Nanobody swaps against a Legionellales sulfurtransferase

The target is a sulfurtransferase from a Legionellales bacterium: MIKEISSSEAYGILQESVDAVLIDVRTKMEYEYVGHPKDSIHIALKEPPEWKTFSSFVHDVSSLLKEKFPDVGDLPSIKIFLICRSGKRSSEAALLLEADGYKYLFNVYDGFEGDKNINGHRNLINGWRFSNLPWEQN

The starting nanobody, numbered sequentially along its chain: EVQLVESGGGLVQTGGSLRLSCTASGSISIFDIMGWYRQVPGTQYELVAGILSDGGTLYEDSVKGRFTISRDNAKNTLYLQMNSLKPEDTGMYYCAGYDFRLDTVSWGQGTQVTVSS

Computed backbone of the complex, before any changes:
């Protein structure tokens, strides 16, 4: 079951949980240049020019979890928070992980940059950055 | 849909310069991020340089100080000025525009850059 969660709620749970990870599934350019949640881990779902979901995505997540949580015998028990720009790519990522047996999946529905306002601008309504949650740029 | 067409590639000697152009069929102002990617056949694509709609730029470490990305919204064209070229800069260079509204990326066919020693 994939839970839809706000960036503020996700941050709260991440701060209080030991077996939890925030994975940013955006492109490298977005992660590094637009900025990203502090302490998030970057695993892109897809990249230009092909713009196709990487066949290695689920494997890369599993490898990350084994490295980060070497003492956890049941990787599906780990809480996985997925974030992208505004919730679409992270929803796809969550579905792929659910199909592989992961059980505690959270889609951060407002994303890093959030929804557009009436003038087509982001970061003015909702999202990780709008909510003043910790973030950084490279 | 906006189409992107790269040009300006070619053969150049080590230390030389090339200017790549990426001309769009429509307004490039629709792209929240534009960038140049490169690939040597059989390798992964790598980001070379990126530019935000507000003019902020990002460069891959190996090209920083040698390459300059710029955009001309009036001409709907993205540029990559490449100076002090090295053999390791050889590859196919792709222009990409990222439209966050549509959750899509537009890309070109690529232009070949070959740097001889």
């Amino acid at each position: 079951m994939i839970k839809e969660i706000s960036s503020s709620e996700a941050y709260g749970i991440l701060q209080e949980s030991v077996d939890a990870v925030l994975i940013d599934v955006r492109t490298k350019m977005e992660y590094e240049y637009v900025g990203h949640p502090k302490d998030s881990i970057h695993i892109a779902l897809k990249e230009p020019p092909e713009w196709k979901t990487f066949s290695s995505f689920v494997h890369d997540v599993s490898s990350l979890l084994k490295e980060k949580f070497p003492d956890v015998g049941d990787l599906p028990s780990i809480k996985i928070f997925l974030i992208c720009r505004s919730g679409k790519r992270s929803s796809e990522a969550a579905l792929l992980l659910e199909a592989d047996g992961y059980k505690y999946l959270f889609n951060v529905y407002d994303g890093f940059e959030g929804d557009k306002n009436i003038n087509g601008h982001r970061n003015l309504i909702n999202g990780w950055r709008f909510s003043n949650l910790p973030w950084e740029q490279n | 849909e906006v189409q992107l067409v790269e040009s300006g590639g070619g053969l150049v000697q080590t230390g030389g310069s090339l200017r790549l152009s990426c001309t769009a069929s429509g307004s490039i102002s629709i792209f929240d991020i534009m960038g140049w990617y490169r690939q040597v056949p059989g390798t992964q694509y790598e980001l070379v340089a990126g530019i935000l709609s507000d003019g902020g730029t990002l460069y891959e470490d190996s090209v920083k100080g040698r390459f300059t990305i710029s955009r001309d919204n009036a001409k709907n064209t993205l540029y990559l000025q490449m100076n002090s070229l090295k053999p390791e800069d050889t590859g196919m260079y792709y222009c990409a525009g990222y439209d966050f509204r549509l959750d899509t990326v537009s890309w070109g066919q690529g232009t070949q850059v070959t740097v001889s020693s």

All structures and binding outcomes here are computed predictions, not measurements.

1. Leu52Ile/Gly56Met: a worse binder, by prediction. Both swaps sit in the binder's CDR2, where one moves a side-chain branch closer to the backbone and the other replaces a flexible glycine with a long hydrophobic chain. Neither the starting design nor the mutant docks convincingly, so contacts cannot explain the result. The starting design remains the baseline.

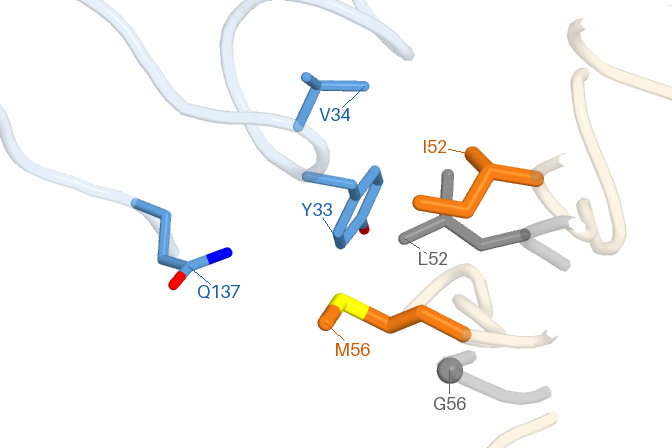
Leu52Ile/Gly56Met with target Tyr33, Val34 and Gln137, showing old side chains in gray, new ones in orange and target residues in blue. In every panel, a dashed line is a polar contact in that particular model; the discussion ignores those that don't recur across predictions.

2. The predicted effect of Gly50Ile on binding is negative. This CDR2 swap puts a bulky, branched side chain where there was none. The model again finds no reliable placement on the target, leaving the cause open, and Gly50 stays.

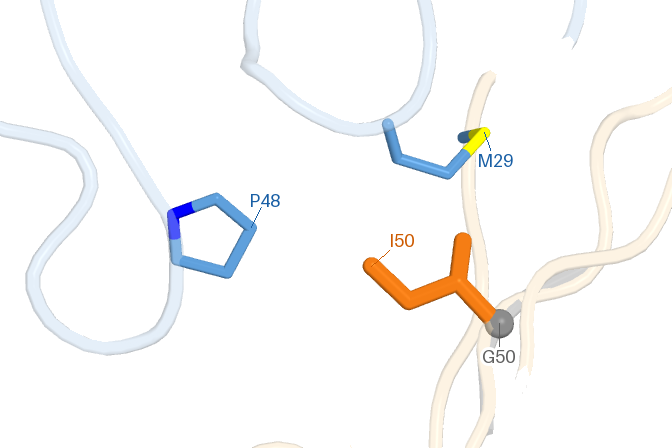
Gly50Ile with target Met29 and Pro48, the old binder laid onto the new pose.

3. Bearing the Arg101Asp substitution, the binder is predicted to bind the target far more strongly. A well-defined complex now appears, in which Asp101 of CDR3 forms salt bridges with target Arg85 and Lys116 and a backbone-mediated hydrogen bond with target Lys88. An arginine would probably be repelled by this basic patch, so the gain may come from removing a positive charge as well as from adding a negative one. This mutant becomes the baseline.

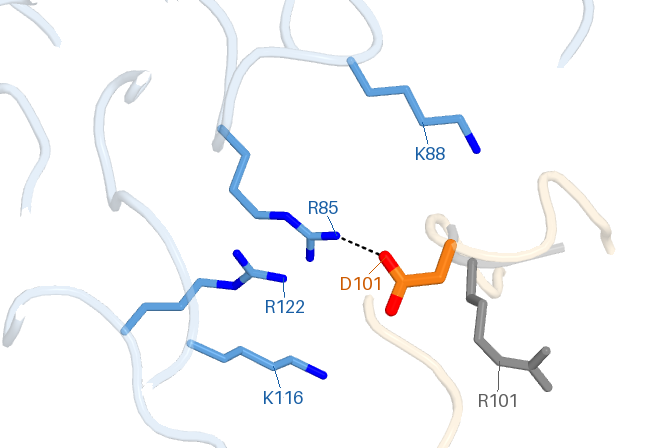
Arg101Asp with target Arg85, Lys88, Lys116 and Arg122, the old binder laid onto the new pose.

4. One would expect the Asp32Gly mutant, compared with the baseline, to bind the target more weakly. Asp32 in CDR1 forms a salt bridge with target Arg85, which glycine only grazes. The binder's Asp101 also lets go of Arg85 and pairs with target Arg122 instead. Leaving Arg85 without these acidic partners is the likely cost, and Asp32 is kept.

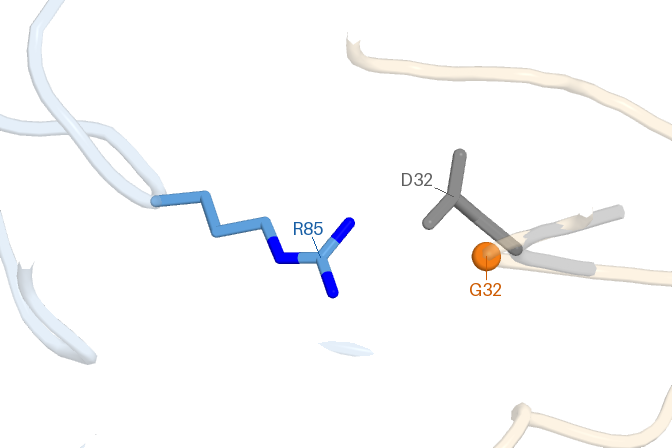
Asp32Gly with target Arg85.

5. The Tyr98Arg/Phe100Leu mutant is predicted to bind much less tightly than the baseline. In CDR3, Tyr98 rests against target Pro48, Pro49 and Trp51 and hydrogen bonds to the Pro49 backbone, while Phe100 sits among target Glu30, Trp51, Arg85 and Arg89. With both rings replaced, the binder has no dependable pose. A charge against a nonpolar patch or a poorer fit at position 100 could each be responsible. Neither swap is carried forward.

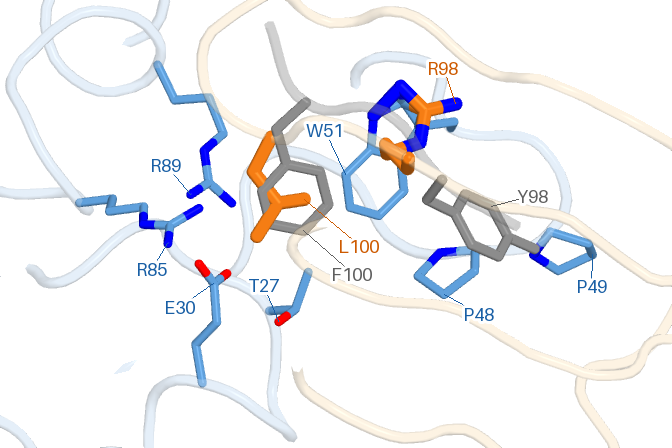
Tyr98Arg/Phe100Leu with target Thr27, Glu30, Pro48, Pro49, Trp51, Arg85 and Arg89.

6. Gly56Phe/Phe100Tyr: a far worse binder in the model. The backbone of Gly56 in CDR2 hydrogen bonds to target Tyr33, and Phe100 fills the site beside target Trp51. The mutant enlarges both residues and no longer settles into a credible complex. Crowding at either position is plausible, but this pair cannot distinguish them, and the baseline stands.

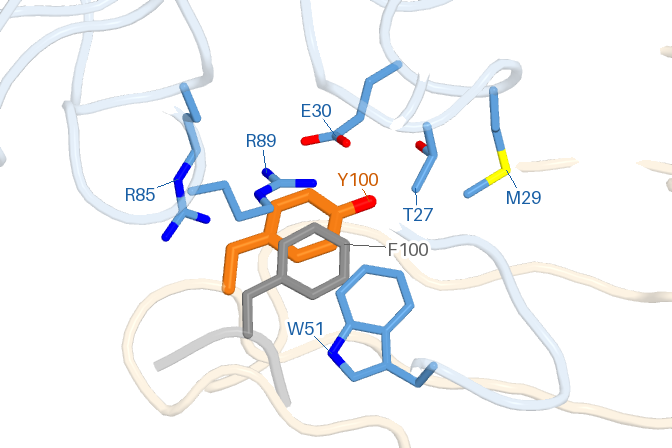
Phe100Tyr with target Thr27, Met29, Glu30, Trp51, Arg85 and Arg89.

7. The computed effect of Phe100Tyr alone on binding is strongly negative. A single added hydroxyl is enough to lose the pose in which Phe100 nestles against target Glu30, Trp51, Arg85 and Arg89. The site probably lacks either the room for that group or a well-placed partner for it. This swap could account for the previous result without any contribution from Gly56Phe. Phe100 stays.

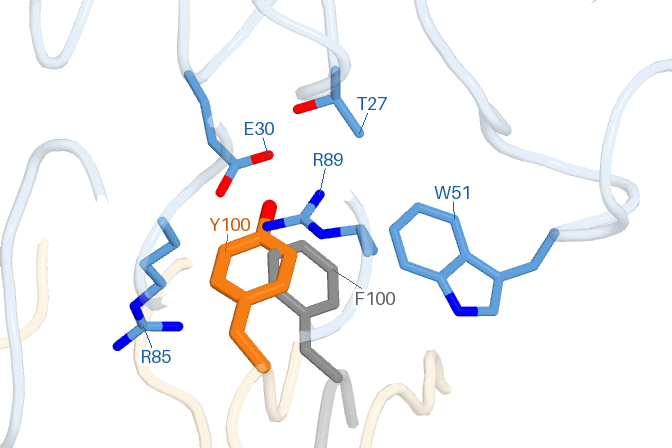
Phe100Tyr with target Thr27, Glu30, Trp51, Arg85 and Arg89.

8. With Ile33Glu/Val105Gly, the binder is predicted to bind the target more strongly. Glu33 in CDR1 keeps the isoleucine's packing against target Thr27 and Met29 and adds a hydrogen bond to Thr27, although it lies near the like charges of target Glu30 and Glu47. In CDR3, Val105 only brushes target Pro49, and glycine makes no lasting contact.

Elsewhere, the binder's Tyr45, Leu58 and Ala96 gain packing against target Glu50, Glu32 and Pro49, respectively. The new hydrogen bond or a closer fit without the valine may be behind the gain, but neither swap is isolated. Both enter the baseline.

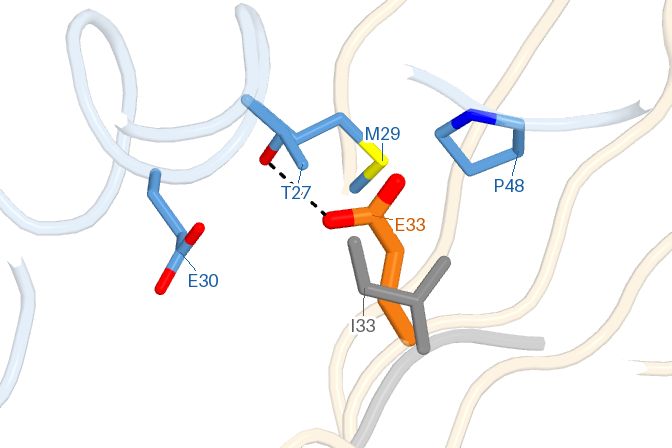
Ile33Glu with target Thr27, Met29, Glu30 and Pro48.

9. One would expect Gly56Ala to bind far more weakly than the baseline. Gly56 now has only a glancing contact with target Tyr33, whereas alanine packs against it. However, the binder's Leu58 loses target Glu32, and its Glu33 is no longer near target Glu30 and Glu47. These shifts suggest that even a methyl group displaces the binder, or that CDR2 needs a backbone shape that favors glycine. Gly56 is retained.

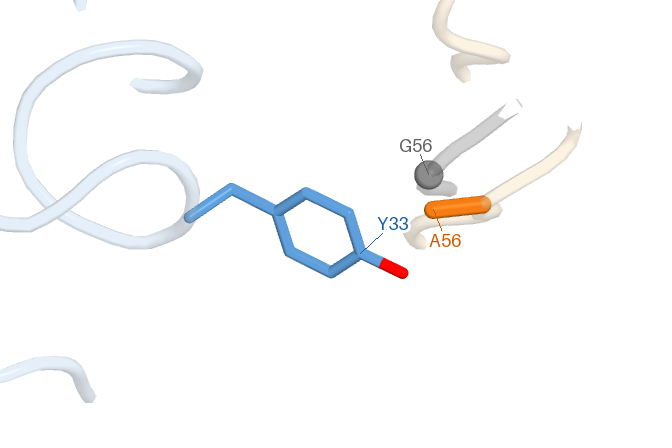
Gly56Ala with target Tyr33.

10. The Asp54Asn/Gly105Ser mutant may well bind less tightly than the baseline, going by the prediction. Asp54 in CDR2 skims target Tyr33, and asparagine skims both Tyr33 and Val34. Position 105 has no consistent target contact as either residue. The binder's Glu33 moves away from its acidic neighbors but loses its hydrogen bond to target Thr27, which may be the cost. The local contacts do not show which swap causes this, and both are dropped.

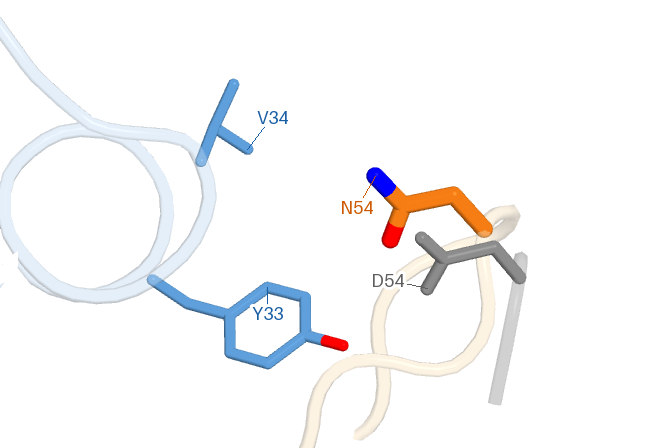
Asp54Asn with target Tyr33 and Val34.

11. Leu58Tyr: a worse binder, as modelled. Leu58 in CDR2 lies against target Lys28, Met29 and Glu32. Tyrosine keeps the Met29 packing and hydrogen bonds to Glu32, but gives up the rest. An exposed hydrogen bond competes with water and apparently does not repay the lost nonpolar contact, so Leu58 stays.

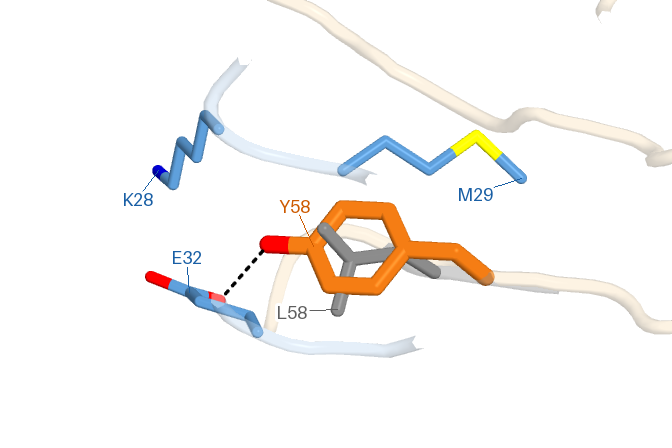
Leu58Tyr with target Lys28, Met29 and Glu32.

12. The predicted effect of Leu58His on binding is strongly negative. Histidine also packs only against target Met29, losing Lys28 and Glu32, and it lacks the tyrosine's hydrogen bond. Together these mutants suggest that an aliphatic side chain fits this surface better than a flat ring with polar atoms. The baseline is unchanged.

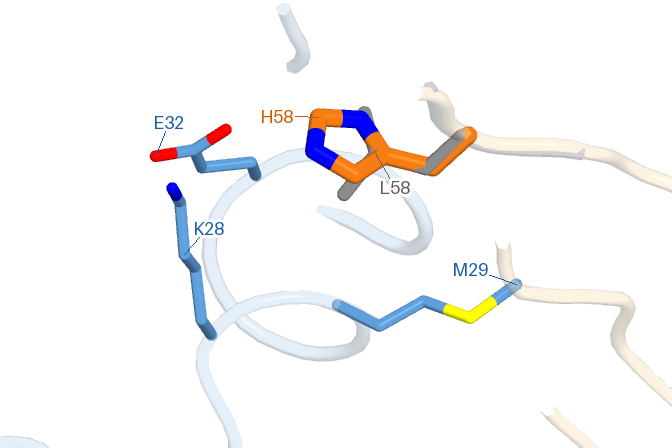
Leu58His with target Lys28, Met29 and Glu32.

13. Carrying Asp101Ser/Asp103Ser, the binder is predicted to bind the target less strongly. In CDR3, Asp101 forms salt bridges with target Arg85, Lys116 and Arg122. Serine hydrogen bonds to the arginines and preserves the backbone link with target Lys88. Asp103 pairs with target Lys46 and hydrogen bonds to Trp51, and serine hydrogen bonds to both while removing a like charge near target Glu92. Trading ion pairs for neutral bonds at both positions probably costs more than that relief returns. Both aspartates stay.

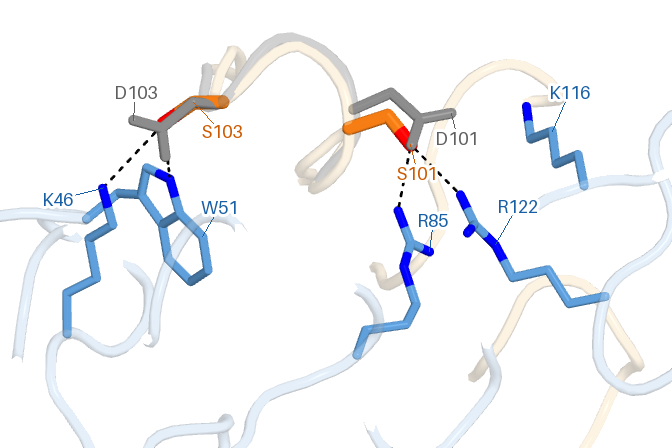
Asp101Ser/Asp103Ser with target Lys46, Trp51, Arg85, Lys116 and Arg122.

14. One would expect the Tyr98Val mutant to bind the target more tightly than the baseline. In the current pose, Tyr98 packs only against target Trp51, while the smaller valine meets both Pro48 and Trp51. A compact hydrophobic side chain seems to fit better between the proline and the indole ring. Val98 joins the baseline.

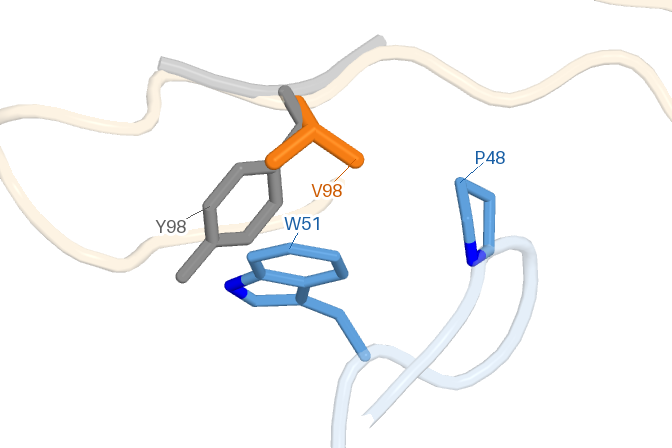
Tyr98Val with target Pro48 and Trp51.

15. Taken alone, Asp101Ser may well bind as tightly as the baseline, according to the model. The salt bridges to target Arg85, Lys116 and Arg122 give way to a hydrogen bond with Arg85 and a backbone-mediated one with Lys88. A small polar residue therefore seems sufficient, and much of the gain in mutant 3 may have come from removing arginine. The loss in mutant 13 could reflect Asp103Ser or the combination, though the baseline has since changed. Asp101 is kept.

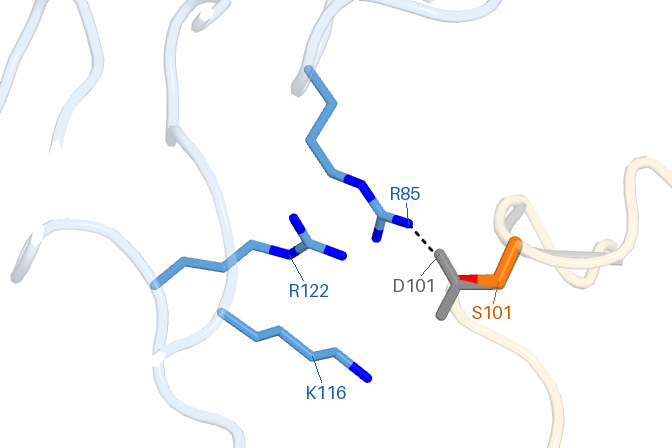
Asp101Ser with target Arg85, Lys116 and Arg122.

16. Glu33Tyr: a worse binder, by prediction. Tyrosine packs against target Met29 and Pro48 and removes the like-charge pairing with Glu30 and Glu47, but it loses the glutamate's hydrogen bond and packing with target Thr27. The binder's Phe100 also leaves Thr27, and its Leu58 leaves target Glu32. A close fit at Thr27 appears to matter more than the nearby charges, and Glu33 stays.

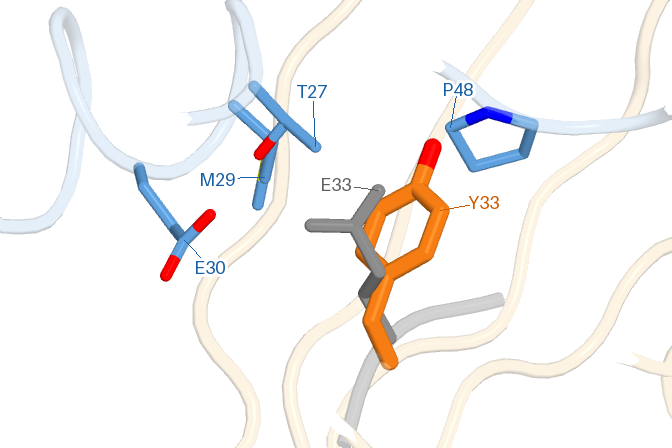
Glu33Tyr with target Thr27, Met29, Glu30 and Pro48.

17. The computed effect of Asp103Phe on binding is roughly neutral. Phenylalanine makes only light contact with target Lys46 and Trp51, giving up the salt bridge and hydrogen bond but also the like charge near target Glu92. The binder's Leu58 gains packing on target Lys28, and its Leu102 gains a backbone hydrogen bond with Trp51. Meanwhile, binder Glu33 and Phe100 lose packing on target Thr27, and Asp101 loses target Lys116. These changes seem to cancel, and Asp103 is retained.

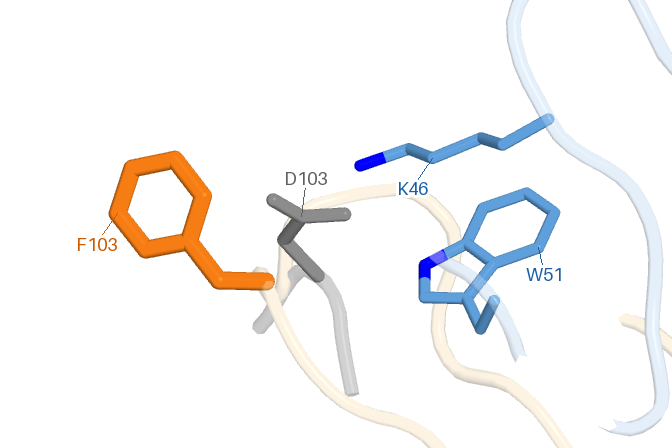
Asp103Phe with target Lys46 and Trp51.

The best design is mutant 14, which carries Ile33Glu/Tyr98Val/Arg101Asp/Val105Gly and is predicted to bind far better than the start, with a confidently modelled interface: EVQLVESGGGLVQTGGSLRLSCTASGSISIFDEMGWYRQVPGTQYELVAGILSDGGTLYEDSVKGRFTISRDNAKNTLYLQMNSLKPEDTGMYYCAGVDFDLDTGSWGQGTQVTVSS

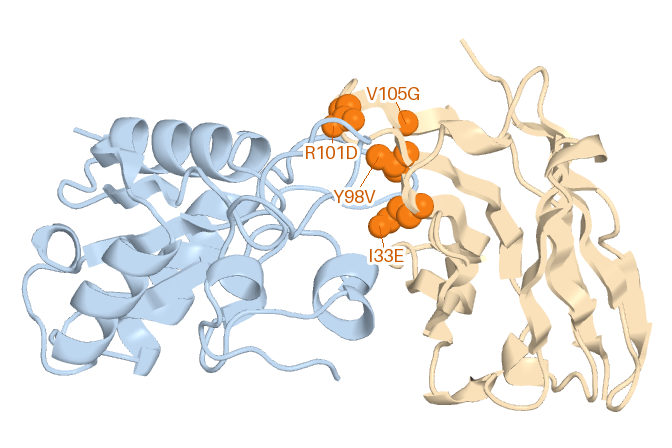
The whole final complex, with the target in pale blue, the binder in pale orange and side chains that differ from the start as orange spheres.

For this target, the predictions favor a binder with phenylalanine at position 100, packed among target Thr27, Glu30, Trp51, Arg85 and Arg89, and a compact hydrophobic residue such as valine at 98, against Pro48 and Trp51. The binder's Ala96 and framework residues Tyr37, Tyr45 and Trp107 cover the target's Pro48 to Glu50 stretch, although none is tested by a swap.

At the target's basic patch, the predictions favor Asp32 paired with Arg85, and aspartate or serine at binder position 101. Position 103 accepts phenylalanine about as well as aspartate, so not every salt bridge is essential. Along target Thr27 to Tyr33, they favor Glu33 hydrogen bonded to Thr27, Leu58 against Met29 and Glu32, and glycine at 56. Gly105 belongs to the best design, but its own contribution is unresolved.

The binder residues to avoid, by these predictions, are arginine at 101, tyrosine at 100 or 33, glycine at 32, polar rings at 58 and even a small side chain at 56.